# Substitutions in a minibinder against a bacterial HNH domain-containing protein

The surface that this binder covered on its target, a bacterial HNH domain-containing protein, was mostly helical and rich in charge. Arginines and a lysine lay along one side, glutamates along the other, with a few hydrophobic side chains among them. The 82-residue minibinder met this surface with its second and third helices.

Target sequence: MSPAPKQGEGGARCELCGREQPLTFHHLIPKRNHRKGAFQRRFSKEEMRRRGLMLCRLCHRQLHKTFSERELGLTLNTKEAILEHPEVQRFLAWARKQR

Starting binder: QEGLSYEEAYRRVRALIRRDMREMAPYILEDPAAFLRGYGALLARLRPYRRHHPKLAEAIERMLDEEEEREYREELRKKAAQ

Folding the sequences together gives this model.
């Protein structure tokens, strides 16, 4: 049911920073939101479970540090929206220099 | 936000959420894109409060849930009365 192809392979590339790292699944609409009326009015449950990105731990933690789960799910729920955000751009400039 | 007590920050956040949700309410059913843009702006304004007052995070989430649902139900009621 979950579309999280979490392989644990260290050679896969993070969809935000591009570094080869172990990856975790990031729900573009974080799970805390899936039971809220605001999200159920906008998204099907199947869509909310399926849509995600494979991110390294550094990028995944940074998104949740920078933005609330509500903000992520309502305004940053596509890869493109995340990549265009100025705070994410500043972080990625730094992150791409890390190992 | 940095110099505010928890109680003062709580009051400001509640007022901000109530005011912005009321302003955005006419768009909930008729212009969802405009509603979402306003909501995004509200969330961005709330971010410093979450950062400087971590204890407010759950209260902010509850206020947002409650106020959005209140305005949504009111807009549905207005539409049903047309």
């Amino acid at each position: 049911m979950s579309p999280a192809p979490k392989q644990g392979e260290g050679g896969a590339r993070c969809e935000l920073c591009g570094r080869e790292q172990p990856l975790t699944f990031h729900h573009l609409i974080p799970k805390r939101n899936h039971r809220k009326g605001a999200f159920q009015r906008r998204f099907s449950k199947e869509e909310m479970r399926r849509r995600g990105l494979m991110l390294c731990r550094l990028c995944h933690r940074q998104l949740h540090k920078t933005f609330s789960e509500r903000e992520l799910g309502l305004t940053l729920n596509t890869k493109e929206a995340i990549l265009e955000h100025p705070e994410v751009q500043r972080f990625l400039a730094w992150a791409r220099k890390q190992r | 936000q940095e110099g505010l007590s928890y109680e003062e920050a709580y009051r400001r956040v509640r007022a901000l959420i109530r005011r912005d949700m009321r302003e955005m309410a006419p768009y909930i059913l008729e212009d969802p894109a405009a509603f979402l843009r306003g909501y995004g702006a509200l969330l961005a304004r709330l971010r410093p409060y979450r950062r400087h007052h971590p204890k407010l995070a759950e209260a902010i989430e509850r206020m947002l849930d409650e106020e959005e649902e209140r305005e949504y139900r009111e807009e549905l009621r207005k539409k049903a009365a047309q």

No measurements stand behind this account: every structure and outcome was computed. Each round made substitutions in the parent sequence, meaning the best binder up to that point, and was compared with it.

## Round 1: I28M

Binder I28, in the first helix, had no lasting contact with the target. With methionine there, predicted affinity was essentially unchanged. M28 did not engage the target either, so one hydrophobic side chain had replaced another outside the interface. The parent sequence was kept.

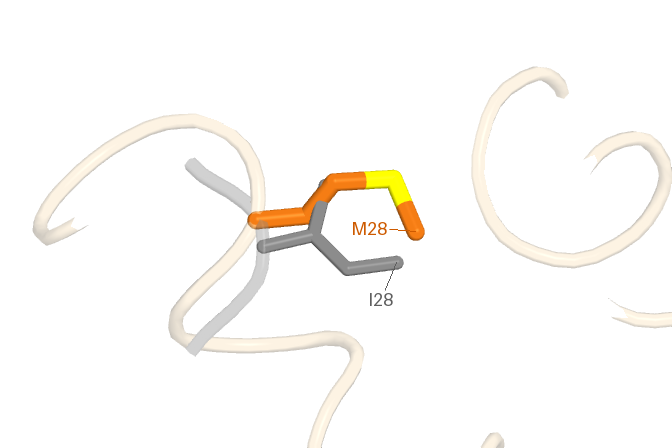
I28M, with the old side chain in gray and the new one in orange; target residues, blue in these close-ups, are too distant to appear. Dashes in these pictures mark polar contacts in a single prediction; only those that persist from model to model count as bonds in the text.

## Round 2: D20S

D20 was another first-helix residue of the binder that lay clear of the target. The serine variant came out level in the prediction and was not kept. S20 found no partner, and the lost negative charge apparently mattered little here.

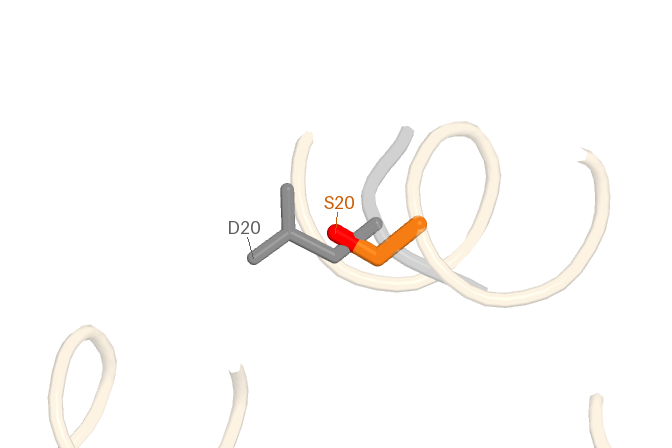
D20S, with no target residue near enough to draw.

## Round 3: Y39G/A44L/Y72W

In the binder's second helix, Y39 hydrogen-bonded to target R70 and rested against R70 and L74, while A44 grazed target E71. Binder Y72, in the third helix, lay against target R41.

The variant was predicted to bind far more weakly and was discarded. It had no reliable placement on the target. Glycine removes the ring and tends to destabilize helices, and the larger leucine and tryptophan may have crowded their neighbors, but these effects could not be separated.

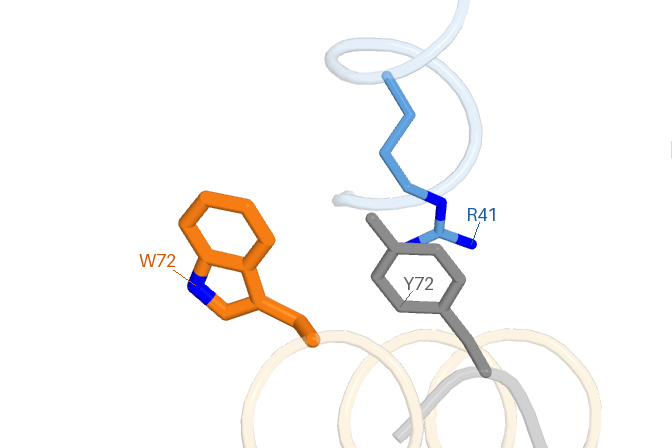
Y72W beside target R41, with the variant superimposed on the parent's pose.

## Round 4: Y39M/A41P/H52R

Binder Y39, the partner of target R70 and L74, was replaced together with A41 and H52, second-helix residues that made no regular target contact. Predicted affinity held about steady, and the parent sequence stayed.

M39 only brushed target L74 and lacked the hydrogen bond to R70, while P41 and R52 remained out of contact. Tyrosine thus seemed dispensable in this combination, perhaps because methionine retained some hydrophobic bulk.

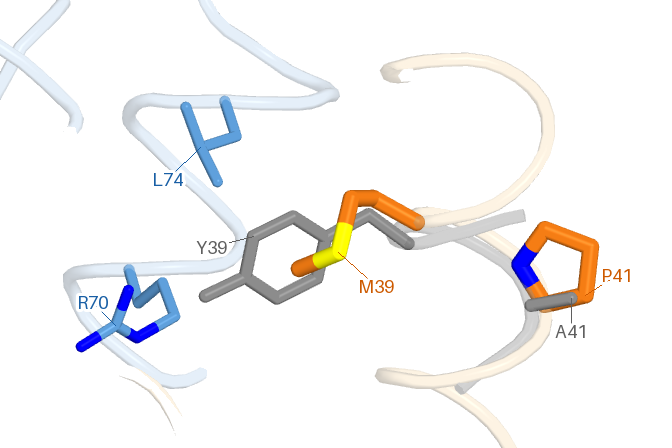
Y39M and A41P, with target R70 and L74.

## Round 5: L36I/L43W/E68D

On the binder's second helix, L36 leaned on target L74, and L43 on target R70 and E71. Third-helix E68 touched target A38 and formed salt bridges with R41 and R42. The variant came out plainly behind in the prediction and was dropped.

I36 still met target L74. W43 lay against target S68 and E71 and hydrogen-bonded to E71, but no longer covered R70. The shorter D68 reached only target R41. Binder E61 also shifted, gaining a hydrogen bond to target S68 while losing its salt bridge to K36 and its backbone hydrogen bond to R70. The new bonds probably did not make up for the looser hold on the basic residues.

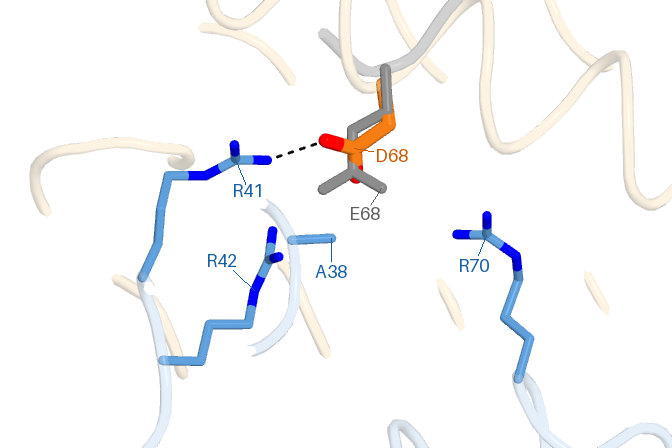
E68D, with target A38, R41, R42 and R70.

## Round 6: E30S

Binder E30 sat in the loop after the first helix, away from the interface. Serine was computed to be neutral and was not adopted. It formed no stable target contact, consistent with a loop position that tolerates different polar residues.

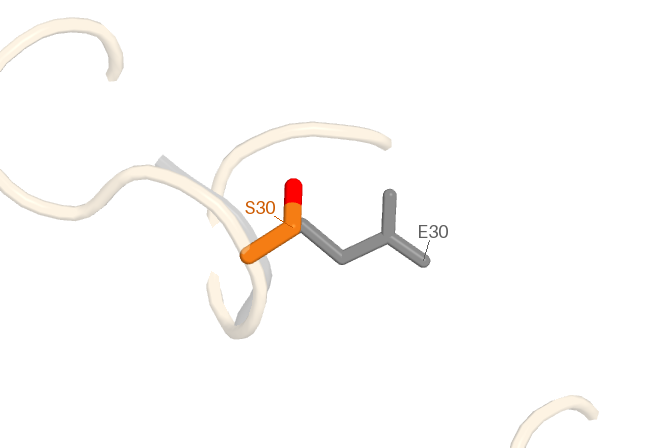
E30S, with no target residue in range.

## Round 7: R19E

R19, in the binder's first helix, had no consistent partner on the target. Reversing its charge left predicted affinity about where it was, so the parent sequence remained. E19 made no contact, although binder R47 lost its salt bridge to target E87, which suggests that this pairing contributed little.

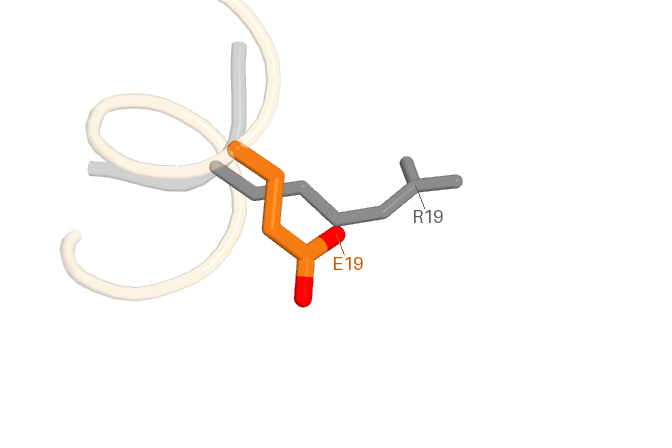
R19E, too far from the target for any of its residues to be drawn.

## Round 8: E71Y

The binder's own E71, in the third helix, made no lasting contact with the target. The tyrosine variant was predicted to bind plainly more tightly and became the parent sequence.

Y71 did not engage the target either, and binder D65 stopped packing against target K36 while keeping its salt bridges. The contacts did not explain the gain. Tyrosine may have steadied the binder's fold or eased repulsion in a glutamate-rich stretch.

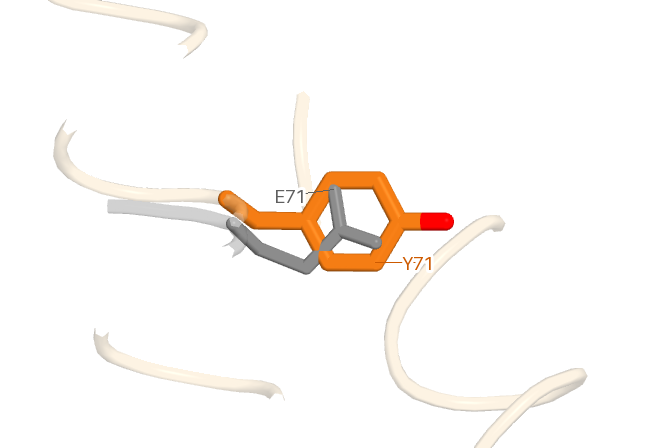
E71Y, with no target residue close enough to show.

## Round 9: L43M/R47Q/E68W

Binder L43 rested on target R70 and E71, and nearby R47 lay against target F67 and paired with E71. Binder E68 touched target A38 and bridged to R41 and R42.

Predicted affinity fell steeply, and the variant was rejected. No dependable complex emerged. Neither glutamine nor tryptophan can form a salt bridge, so losing charge pairs on both sides of the site was a plausible cause.

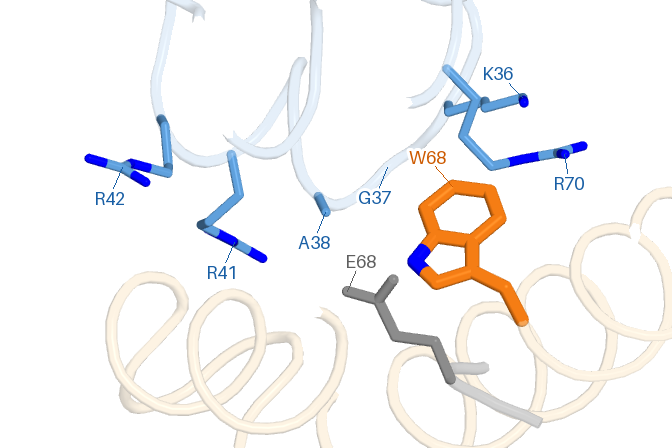
E68W among target K36, G37, A38, R41, R42 and R70.

## Round 10: F35W/L36V/L43R

Along the binder's second helix, F35 by now only skimmed target R42, L36 contacted target L74, and L43 contacted target R70 and E71. The combination was computed to be strongly unfavorable and was set aside.

The binder's position became uncertain. Arginine at 43 would bring positive charge beside target R70, and the larger W35 and smaller V36 may have spoiled the fit, though none was tested alone.

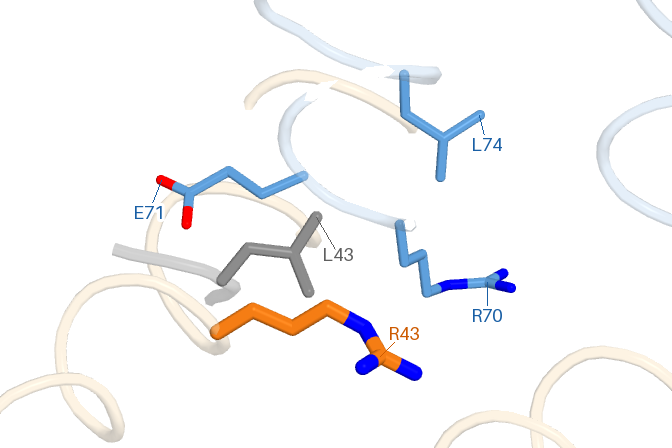
L43R, with target R70, E71 and L74.

## Round 11: L43Y/E61Q/E69W

Besides L43, on target R70 and E71, this round changed glutamates in the binder's third helix. E61 formed salt bridges with target K36 and R70, packed against R70 and made a backbone hydrogen bond with it. E69 paired with target R41.

The variant came out far behind in the prediction, leaving the parent sequence in place. It had no convincing bound arrangement. Removing acids that faced basic residues probably hurt, and the bulkier Y43 may have added to the problem.

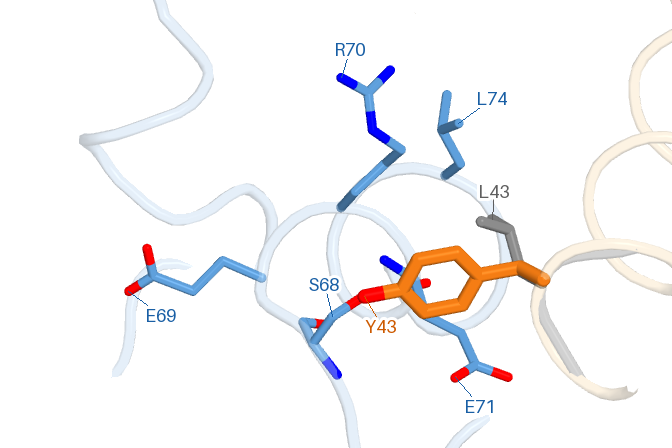
L43Y near target S68, E69, R70, E71 and L74, with the variant overlaid on the parent's pose.

## Round 12: E75Q

Binder E75 lay farther along the third helix, without a regular target partner. Glutamine made no appreciable difference to predicted affinity and was not retained. Q75 also stayed out of contact, so charge at this position appeared unimportant.

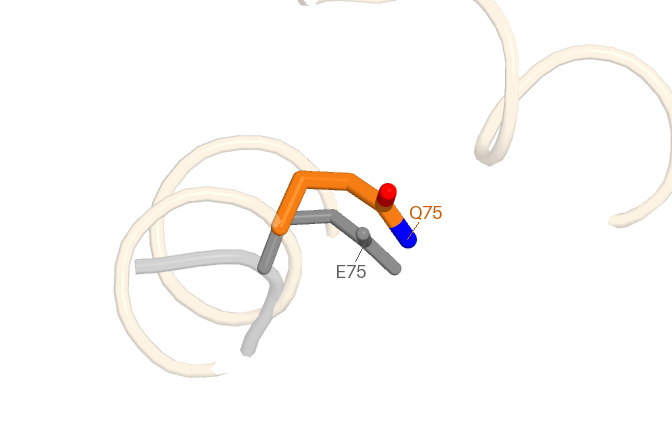
E75Q, with no target residue within drawing distance.

## Round 13: Y39M/R47L/E68M

In the parent sequence, Y39 engaged target R70 and L74, R47 engaged target F67 and E71, and E68 engaged target A38, R41 and R42. Much weaker binding was predicted for the variant, which was not kept.

It could not be placed reliably on the target. Since Y39M had been tolerated in round 4, suspicion fell mainly on the hydrophobic residues at 47 and 68, which would leave target charges without their partners.

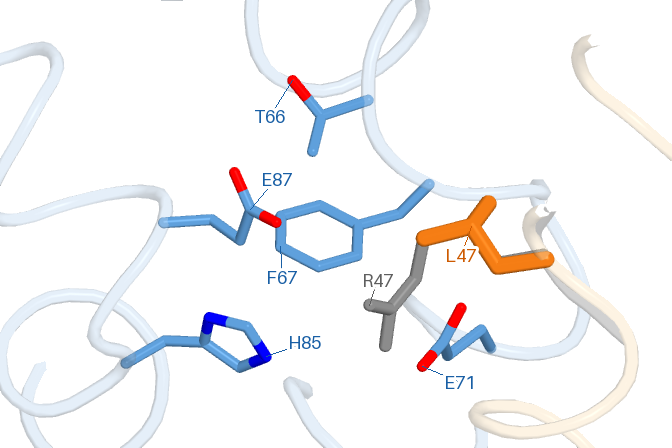
R47L with target T66, F67, E71, H85 and E87, the variant being superimposed on the parent's pose.

## Round 14: E61M

Binder E61, which bridged target K36 and R70 and also packed against and hydrogen-bonded to R70, was now changed alone. Predicted affinity fell sharply, and the parent sequence stood.

No trustworthy complex was obtained. Methionine has comparable reach but no negative charge, so the carboxylate was probably what mattered. The same loss could account for much of round 11.

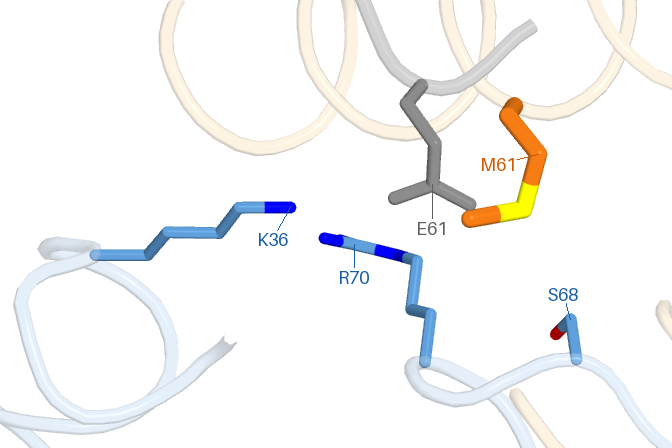
E61M, with target K36, S68 and R70.

## Round 15: Y39R/A44D/D65N

Binder Y39 lay against target R70 and L74, A44 just reached target E71, and third-helix D65 formed salt bridges with target K36 and R70. Together the substitutions were computed to be highly unfavorable, and none was carried forward.

The binding arrangement was again uncertain. R39 would put like charges together at target R70, D44 would do so at target E71, and N65 would give up its salt bridges. Any of these could have contributed.

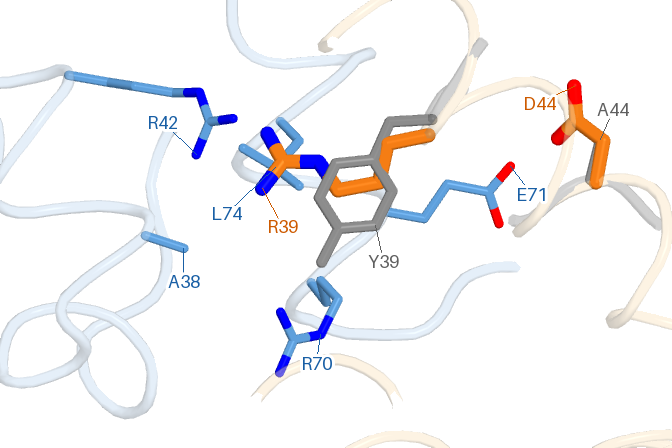
Y39R and A44D with target A38, R42, R70, E71 and L74, the variant being overlaid on the parent's pose.

## Round 16: A41E/R45E/P48G

A41, R45 and P48 all sat in the binder's second helix with no persistent target contact. The variant came out clearly ahead in the prediction and became the parent sequence.

The new residues also stayed off the target, although binder D65 resumed packing against target K36. Added negative charge may have suited the basic surface, or replacing proline may have relaxed the helix. The contacts offered little explanation, and no substitution could be credited individually.

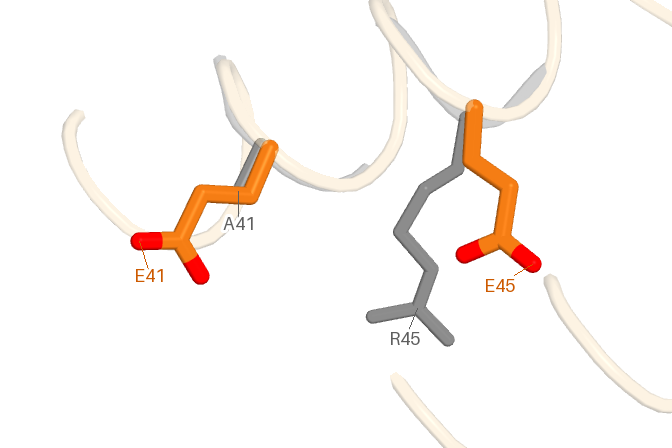
A41E and R45E, with no target residue near enough to appear.

## The resulting design

The best design carried A41E/R45E/P48G/E71Y. It was predicted to bind far more tightly than the starting binder, with a confidently modelled interface.

Final binder: QEGLSYEEAYRRVRALIRRDMREMAPYILEDPAAFLRGYGELLAELRGYRRHHPKLAEAIERMLDEEEERYYREELRKKAAQ

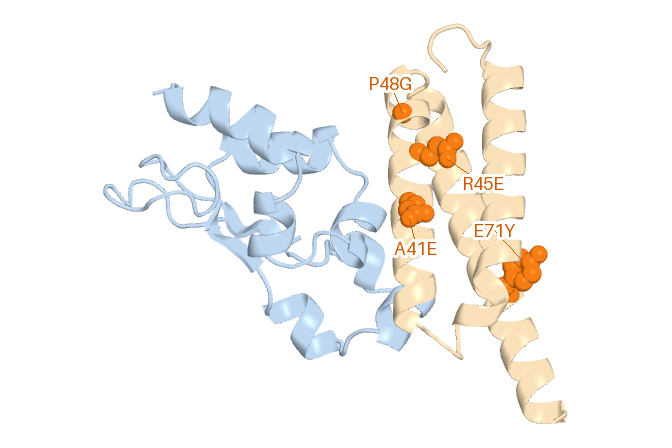
The whole final complex, with the target in pale blue, the binder in pale orange and the side chains changed from the start as orange spheres.

## What this target wants from a binder

The predictions favored an acidic third helix, with binder E61 and D65 facing target K36 and R70, E68 facing R41 and R42, and E69 facing R41. The evidence was clearest for E61, the only one changed alone. Binder R47 supplied the opposite charge for target E71 and lay against F67.

Around these charge pairs, the favored designs kept leucines at binder positions 43 and 64 against target R70, Y72 against target R41, and Y39 against target R70 and L74, although methionine at 39 was tolerated in one combination. Every variant that replaced L43 fared worse, but always with other substitutions present.

The predictions argued against neutralizing the paired charges and, less directly, against shortening E68 or placing like charges beside target R70 and E71. Both predicted gains came from positions without steady target contact, so the favored approach was to preserve the charged interface and vary the helices that supported it.